# Substitutions in a nanobody against a RimI-like acetylase

The target is a ribosomal protein S18 acetylase RimI-like enzyme from Microbacteriaceae.

Target sequence: MRIRSGDVSQPAEQQLLRDYFGYRAAAFPQAGGYTVTLPDPSQFDGVRGVFLVVDDDSGVPVGCGGIRMLAPDPARDGGAVRAEVKHVWLDPSTRGRGWAGQLLDALEQSARALGATELVLDTHHTLEAAARLYARTGFVPAEAYNDNPNATRWYRKPLDPPPADQHPDVPGRLEG

Starting nanobody, numbered sequentially along the chain: EVQLVESGGGLVQAGGSLRLSCVASGITDPDSTRAWYRQPPGNERDWVATIEGDDPDYADSVKGRFTVSRDNAKNTLYLQMNSLEPEDTATYYCWDFSSWIWGQGTLVTVSS

Folding the sequences together gives this model.
């Protein structure tokens, strides 16, 4: 299994996203109730976010996931720099291999590299298998951070704080 | 409205046992998946155990020592904690997945 950078505009990534949206729509409790929001490629451009592809041992794309940096929302974020986990999907043939946890770990590392101090995600209560994964990977149920009509469940995961540092411009920072 | 009320916390010596209870009121789904989380002093809230129907799952740090169970007739979630260690010191919170709310917590202090 290999995790690599993806481009949401490319054919393989588009097929993975169609499989993801098909899965979400089929799992939604009311037919036609799931609202598909196509990813904006600019949200995953390496600066505002990252899209990752999972290849199996034969090099076949079998999964994907993304993170995108959220705009500050002091009423809800408590000063955290949030990255949202989006579009996490793995082909059912990969079940039981721990690959979802490895993908989440890679997404977390990408978010840290972009300066995130906290991950958030939303999901639907009918996606029960995901709840066990989120608990084991350090996500904690949280208050809603968005108004996504497809979501009934929200999670957050605090990330390691950046290294402690003094204000770089403060005179006397090195006072004896 | 919907409320979760934890009880059974207290001070206990290492190696001891406690049983926590969480009584739910106003919940319309007595089969709702429920969980215990804990928040050690000065730390973030950590997952402890979940029960889906009668199917429990545990964090590695408590497996074999803690048992989650439920009595749906009383709308009550239980956490039996055995072989307690000082690292188990925390405020313990009940969580209900159907109503998406926390209880107010019950403090457990484990002394050496």
């Amino acid at each position: 299994m290999r995790i690599r950078s993806g481009d949401v505009s490319q054919p393989a990534e588009q097929q993975l996203l169609r499989d993801y949206f098909g899965y979400r729509a089929a799992a939604f409790p009311q037919a036609g109730g799931y609202t598909v929001t196509l990813p904006d490629p600019s949200q995953f451009d390496g600066v505002r976010g990252v899209f990752l592809v999972v290849d199996d041992d034969s090099g076949v794309p079998v999964g994907c996931g993304g993170i995108r940096m959220l705009a500050p929302d002091p009423a809800r974020d408590g000063g955290a720099v949030r990255a949202e986990v989006k579009h996490v999907w793995l082909d059912p043939s990969t079940r039981g291999r721990g690959w979802a946890g490895q993908l989440l770990d890679a997404l977390e590392q990408s978010a840290r590299a972009l300066g995130a101090t906290e991950l958030v995600l939303d999901t639907h209560h009918t996606l029960e298998a995901a709840a066990r994964l989120y608990a084991r990977t350090g996500f904690v149920p949280a208050e809603a951070y968005n108004d996504n009509p497809n979501a009934t469940r929200w999670y957050r995961k605090p990330l390691d704080p950046p290294p402690a540092d003094q204000h770089p411009d403060v005179p006397g920072r090195l006072e004896g | 409205e919907v409320q979760l009320v934890e009880s059974g916390g207290g001070l206990v010596q290492a190696g001891g046992s406690l049983r926590l209870s969480c009584v739910a009121s106003g919940i319309t789904d007595p089969d709702s998946t429920r969980a215990w989380y804990r928040q050690p002093p000065g730390n973030e809230r950590d997952w402890v155990a979940t029960i889906e129907g009668d199917d429990p799952d545990y964090a590695d740090s408590v497996k074999g020592r803690f048992t989650v169970s439920r009595d749906n007739a009383k709308n009550t979630l239980y956490l039996q904690m055995n072989s307690l260690e000082p690292e188990d010191t925390a405020t313990y919170y009940c969580w209900d997945f159907s109503s998406w709310i926390w209880g107010q917590g019950t403090l457990v202090t484990v002394s050496s």

Every structure and outcome here is a computed prediction, and none comes from measurement.

## The binder's CDR2 and CDR1 loops

The first variant carries D57->S in CDR2 and is a poorer predicted binder than the start. Serine removes a negative charge, but the model cannot place either nanobody reliably, so no contact explains the difference. The start remains the working design, the best so far and the base for the next substitution.

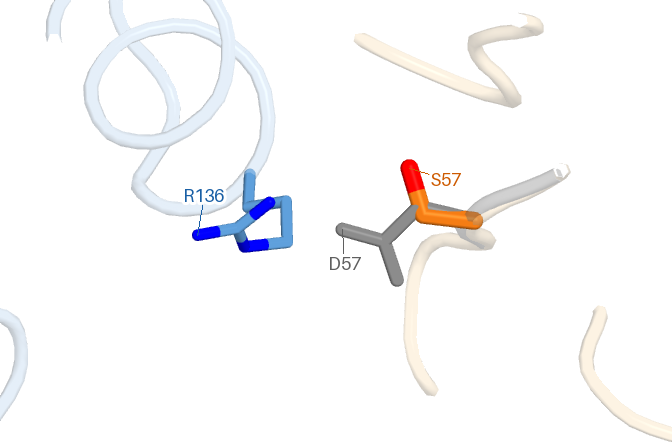
D57->S near target R136, with the old side chain in gray, the new one in orange and the target in blue. Here and below, any dashes link polar atoms that lie close in one sampled model; the text goes by what most predictions agree on, which may be fewer bonds.

With T33->A/E52->D, in CDR1 and CDR2, the nanobody is less likely to bind, by the model. Both side chains get smaller, the binding geometry stays uncertain, and the effects of the two substitutions cannot be separated.

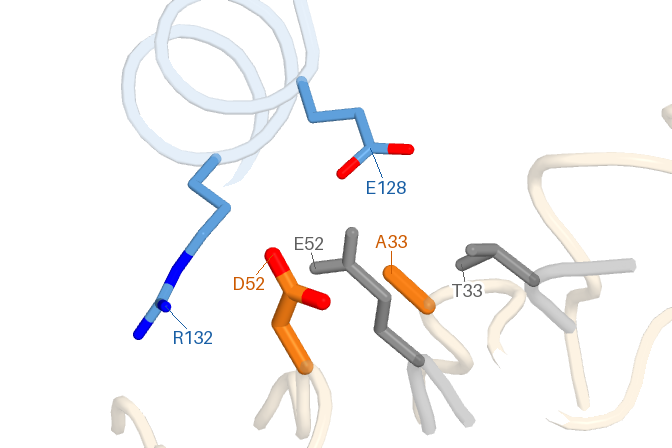
T33->A/E52->D with target E128 and R132.

The CDR2 pair E52->Q/D57->K gives a poorer predicted binder. One acid becomes a neutral amide and the other a positive amine, yet this shift in charge brings no dependable placement on the target. The working design is still the start.

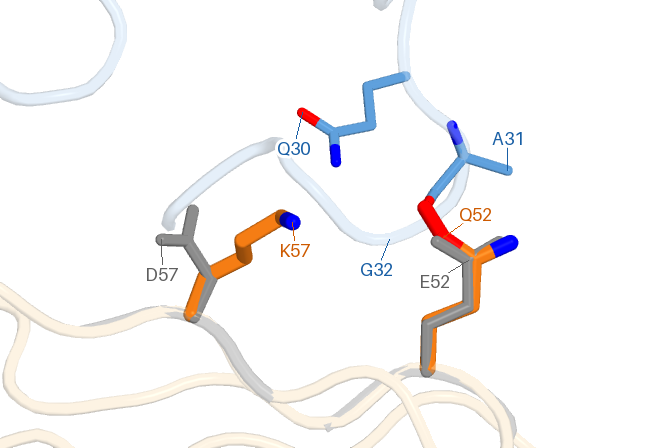
E52->Q/D57->K with target Q30, A31 and G32.

## CDR3, CDR1 and the target helix

F97->V, in CDR3, makes a far better predicted binder. The nanobody now takes up a defined position, with V97 resting against target A131 and R132 in a helix. Alanine offers only a methyl group close to the backbone, so a compact hydrophobic side chain plausibly fits where a phenyl ring would hold the proteins apart. This variant becomes the working design.

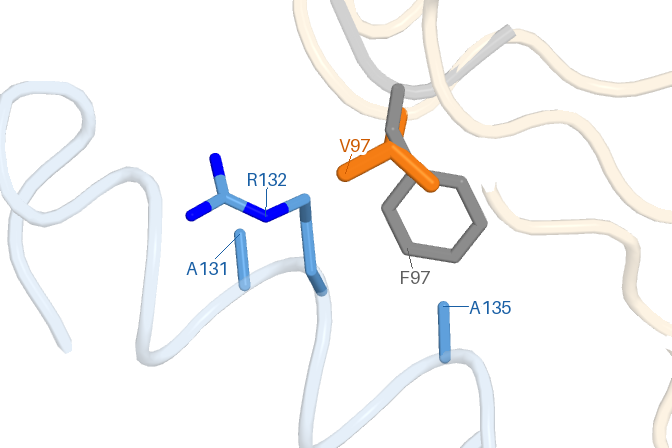
F97->V with target A131, R132 and A135.

After D31->N in CDR1, binding is far less likely, by the model. Binder D31 has no consistent contact with the target, yet exchanging its acid for an amide leaves the complex without a reliable arrangement. The contacts do not explain this, although loop shape or overall charge might. D31 stays.

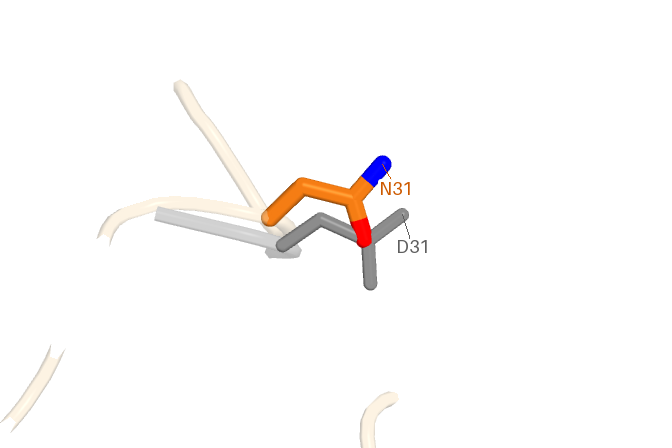
D31->N, with no target residue close enough to be drawn.

V97->T in CDR3 yields a far poorer predicted binder. In place of valine's packing against target A131 and R132, T97 makes a backbone hydrogen bond to target R153, and the nanobody shifts. Binder Y37 loses its hydrogen bond to the backbone of target F139, while binder E52 comes close to the like-charged target E128. Threonine has nearly valine's shape, which suggests that its polar hydroxyl is the difficulty.

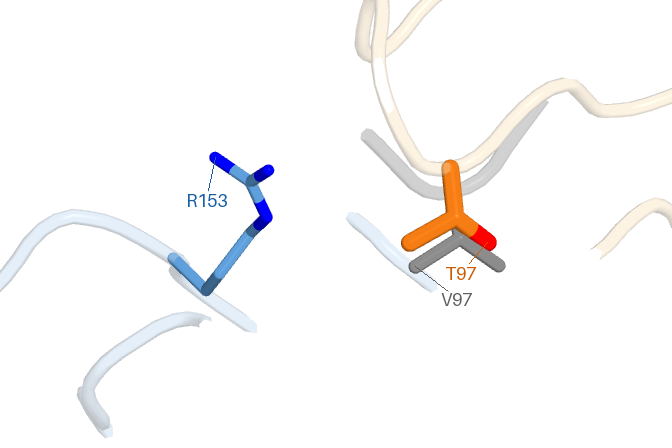
V97->T with target R153.

The CDR1 variant T33->Q is less likely to bind, by the model. Binder T33 lies against target R132, whereas the longer glutamine hydrogen-bonds to the backbone of target E128. The nanobody moves and picks up some contacts, but binder Y37 loses its bond to target F139, and binder E44 and R45 lose contacts with target R156. The new interactions apparently do not repay those framework losses.

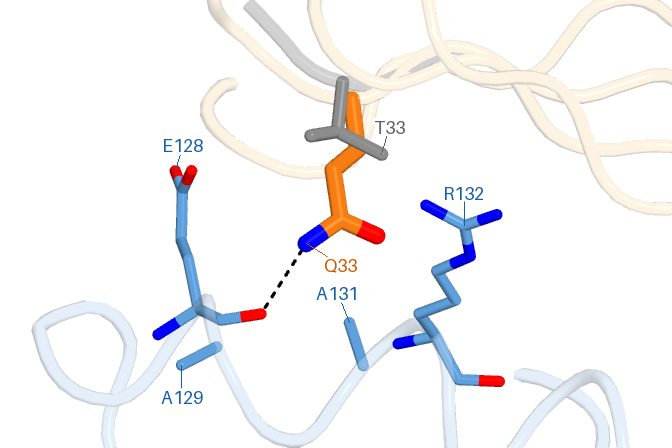
T33->Q with target E128, A129, A131 and R132.

At the same position, T33->S produces a far poorer predicted binder. Serine keeps threonine's hydroxyl and drops its methyl group, and the model no longer finds a trustworthy fit. That methyl may support the packing against target R132 or help hold the local backbone in shape. The working design keeps T33.

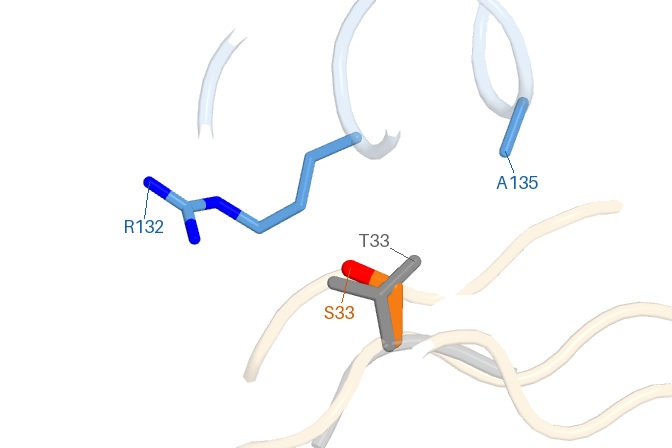
T33->S with target R132 and A135.

## The helix arginines and the neighboring strand

E52->D in CDR2 makes the nanobody more likely to bind, by the model. Binder E52 forms salt bridges with target R132 and R136 and leans on R132. Aspartate keeps both bridges and leans on R136 instead. Being one methylene shorter, it may hold the same charge in place with less flexibility to lose. It earlier belonged to a losing pair, which shows why a combined result on another background cannot settle a substitution's worth. D52 joins V97 in the working design.

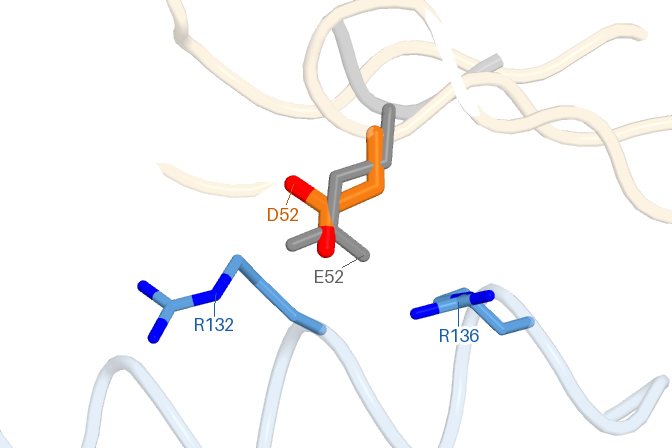
E52->D with target R132 and R136.

Combining D57->E/V97->F, in CDR2 and CDR3, gives a far poorer predicted binder. In the working design, D57 forms a salt bridge with target R136, while V97 touches target A131 and makes a backbone hydrogen bond to target R153. The variant has no well-defined binding mode. The returning phenyl ring is the natural suspect, given the earlier gain from removing it, but the longer acid may contribute too.

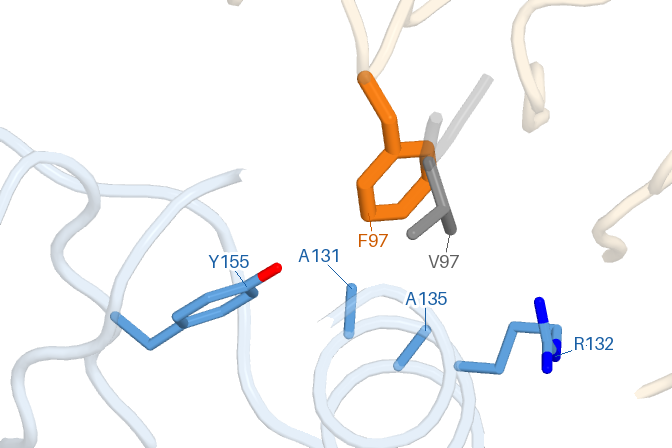
The V97->F substitution with target A131, R132, A135 and Y155.

With S98->Q in CDR3, the nanobody is about as likely to bind as before, by the model. Binder S98 makes a backbone hydrogen bond to target R153, whereas Q98 only grazes target E128. The position seems to tolerate either polar residue, and the working design is unchanged.

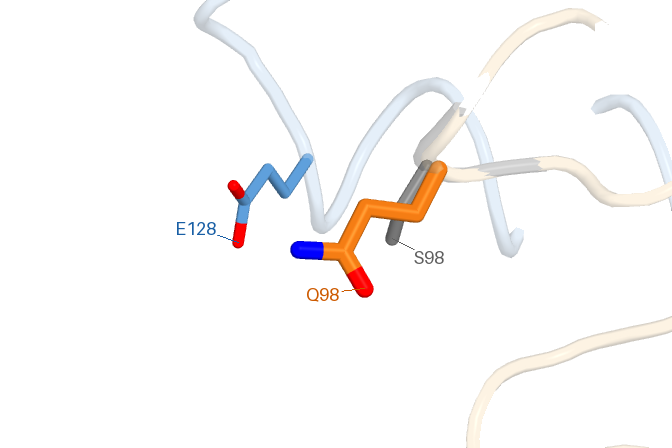
S98->Q with target E128.

Farther along CDR3, W100->I leaves a far poorer predicted binder. The tryptophan spreads over target P141 in a loop and target R153 and Y155 in a strand. With isoleucine, the nanobody's position becomes uncertain. A broad aromatic ring suits proline, arginine and tyrosine partners, and a smaller branched side chain probably cannot span them, despite being hydrophobic.

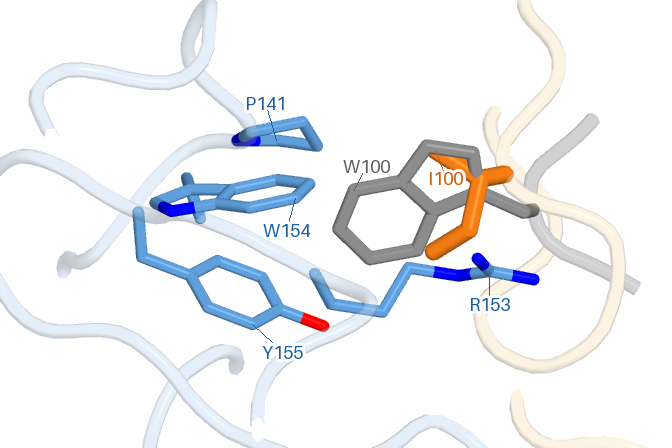
W100->I with target P141, R153, W154 and Y155.

The CDR2 substitution D52->G makes binding far less likely, by the model. Glycine removes the carboxylate that pairs with target R132 and R136, and no convincing complex remains. Since both glutamate and aspartate support a defined interface once V97 is present, the lost charge is a likely cause, though glycine may also loosen the loop.

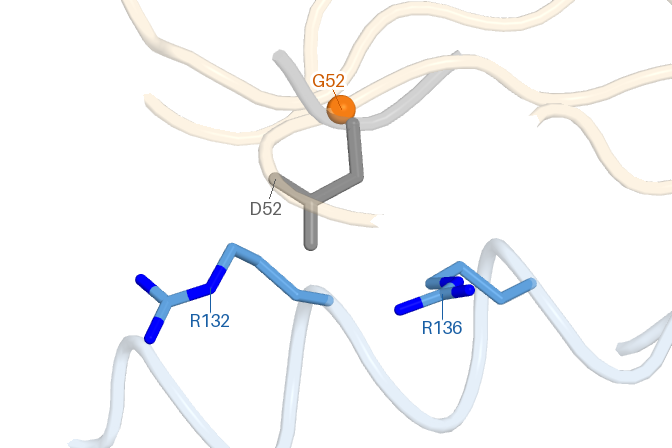
D52->G with target R132 and R136.

Back in CDR1, T33->Y results in a far poorer predicted binder. A large ring replaces the threonine that sits against target R132, and the model cannot settle on a placement. Crowding is plausible. With serine and glutamine also faring worse, this site appears to prefer threonine's particular size and branching.

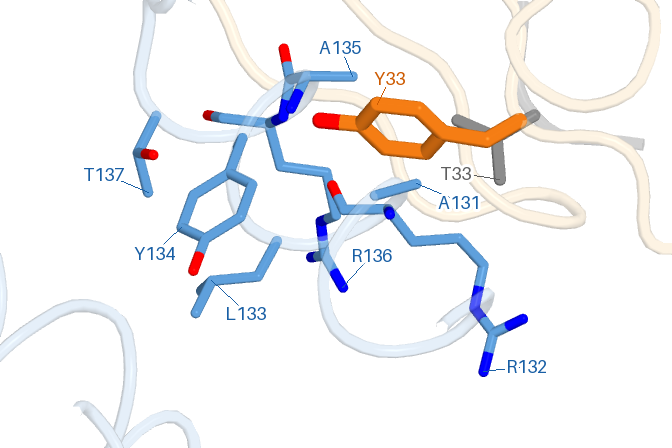
T33->Y with target residues A131 through T137.

## CDR2 at target R136, and CDR3 at E128

The variant D57->S/S98->Q is a better predicted binder. Binder S57 still rests on target R136 but gives up aspartate's salt bridge. Binder Q98 trades serine's backbone hydrogen bond for glancing contact with target E128 and R153, and binder D52 moves its packing from target R136 to R132.

S98->Q alone made little difference, so S57 probably contributes, by itself or together with Q98. The contacts offer no clear reason for the gain. D57->S was unfavorable in the starting design, so its value seems to depend on the surrounding sequence. Both substitutions enter the working design.

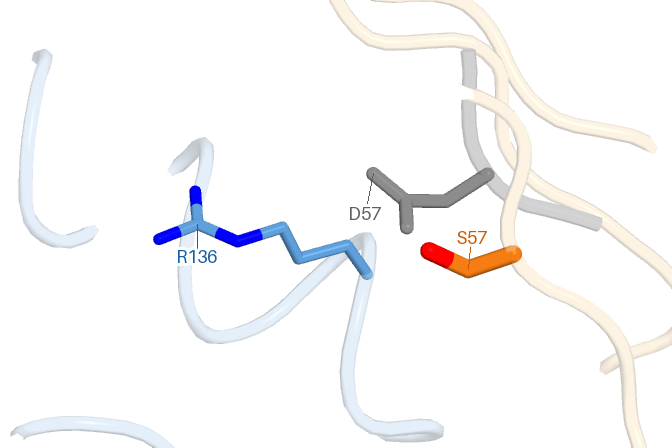
The D57->S substitution with target R136.

S57->T in CDR2 leaves the likelihood of binding about the same, by the model. Threonine keeps the contact with target R136 and adds a hydrogen bond to its backbone. Such a bond need not bring a net gain, since polar groups give up bonds to water to form it. S57 is retained.

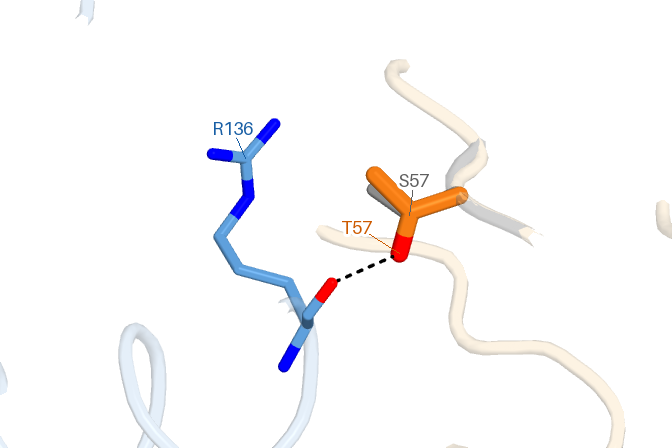
S57->T with target R136.

With S57->E, the nanobody is a poorer predicted binder. Glutamate lies against target R136 but forms no salt bridge, despite the opposite charges. Binder W47 also loses its packing against target R136, as does binder D52 against target R132. The longer side chain may disturb its neighbors without offering anything in return.

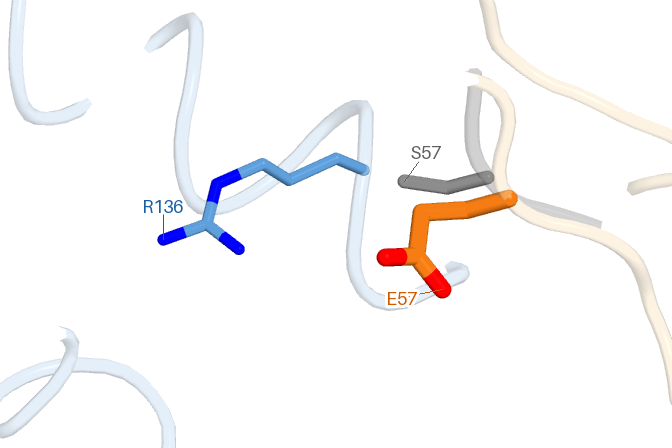
S57->E with target R136.

## The whole interface

The best design overall carries E52->D/D57->S/F97->V/S98->Q. It is a far better predicted binder than the start, and the model is confident of its interface.

Final sequence: EVQLVESGGGLVQAGGSLRLSCVASGITDPDSTRAWYRQPPGNERDWVATIDGDDPSYADSVKGRFTVSRDNAKNTLYLQMNSLEPEDTATYYCWDVQSWIWGQGTLVTVSS

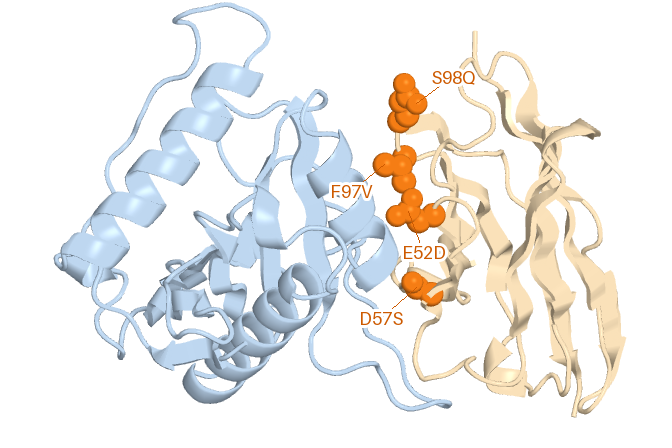
The final complex, with the target in pale blue, the binder in pale orange and the side chains from E52->D/D57->S/F97->V/S98->Q as orange spheres.

Along the target helix, the predictions favor compact binder side chains: valine at 97 against target A131, threonine at 33 against target R132, and an acid at 52, preferably aspartate, which in the final design touches target R132 and forms a salt bridge with target R136. Serine or threonine suits binder position 57, while position 98 accepts serine or glutamine.

Over the adjoining loop and strand, the modelled interface is aromatic. Binder W100 covers target P141, R153 and Y155, and binder Y37, W95 and W102 also gather around that proline. Binder Y37 hydrogen-bonds to the target backbone at F139, binder W47 and T50 do so at A135, and binder E44 forms a salt bridge with target R156. Of these binder residues only W100 was varied, so the roles of the others rest on contacts alone.

The predictions argue against a bulky ring or a hydroxyl at binder position 97, shrinking or enlarging T33, stripping the acid from 52, placing glutamate at 57, or exchanging W100 for a smaller aliphatic residue. They also favor keeping binder D31, although no contact accounts for it.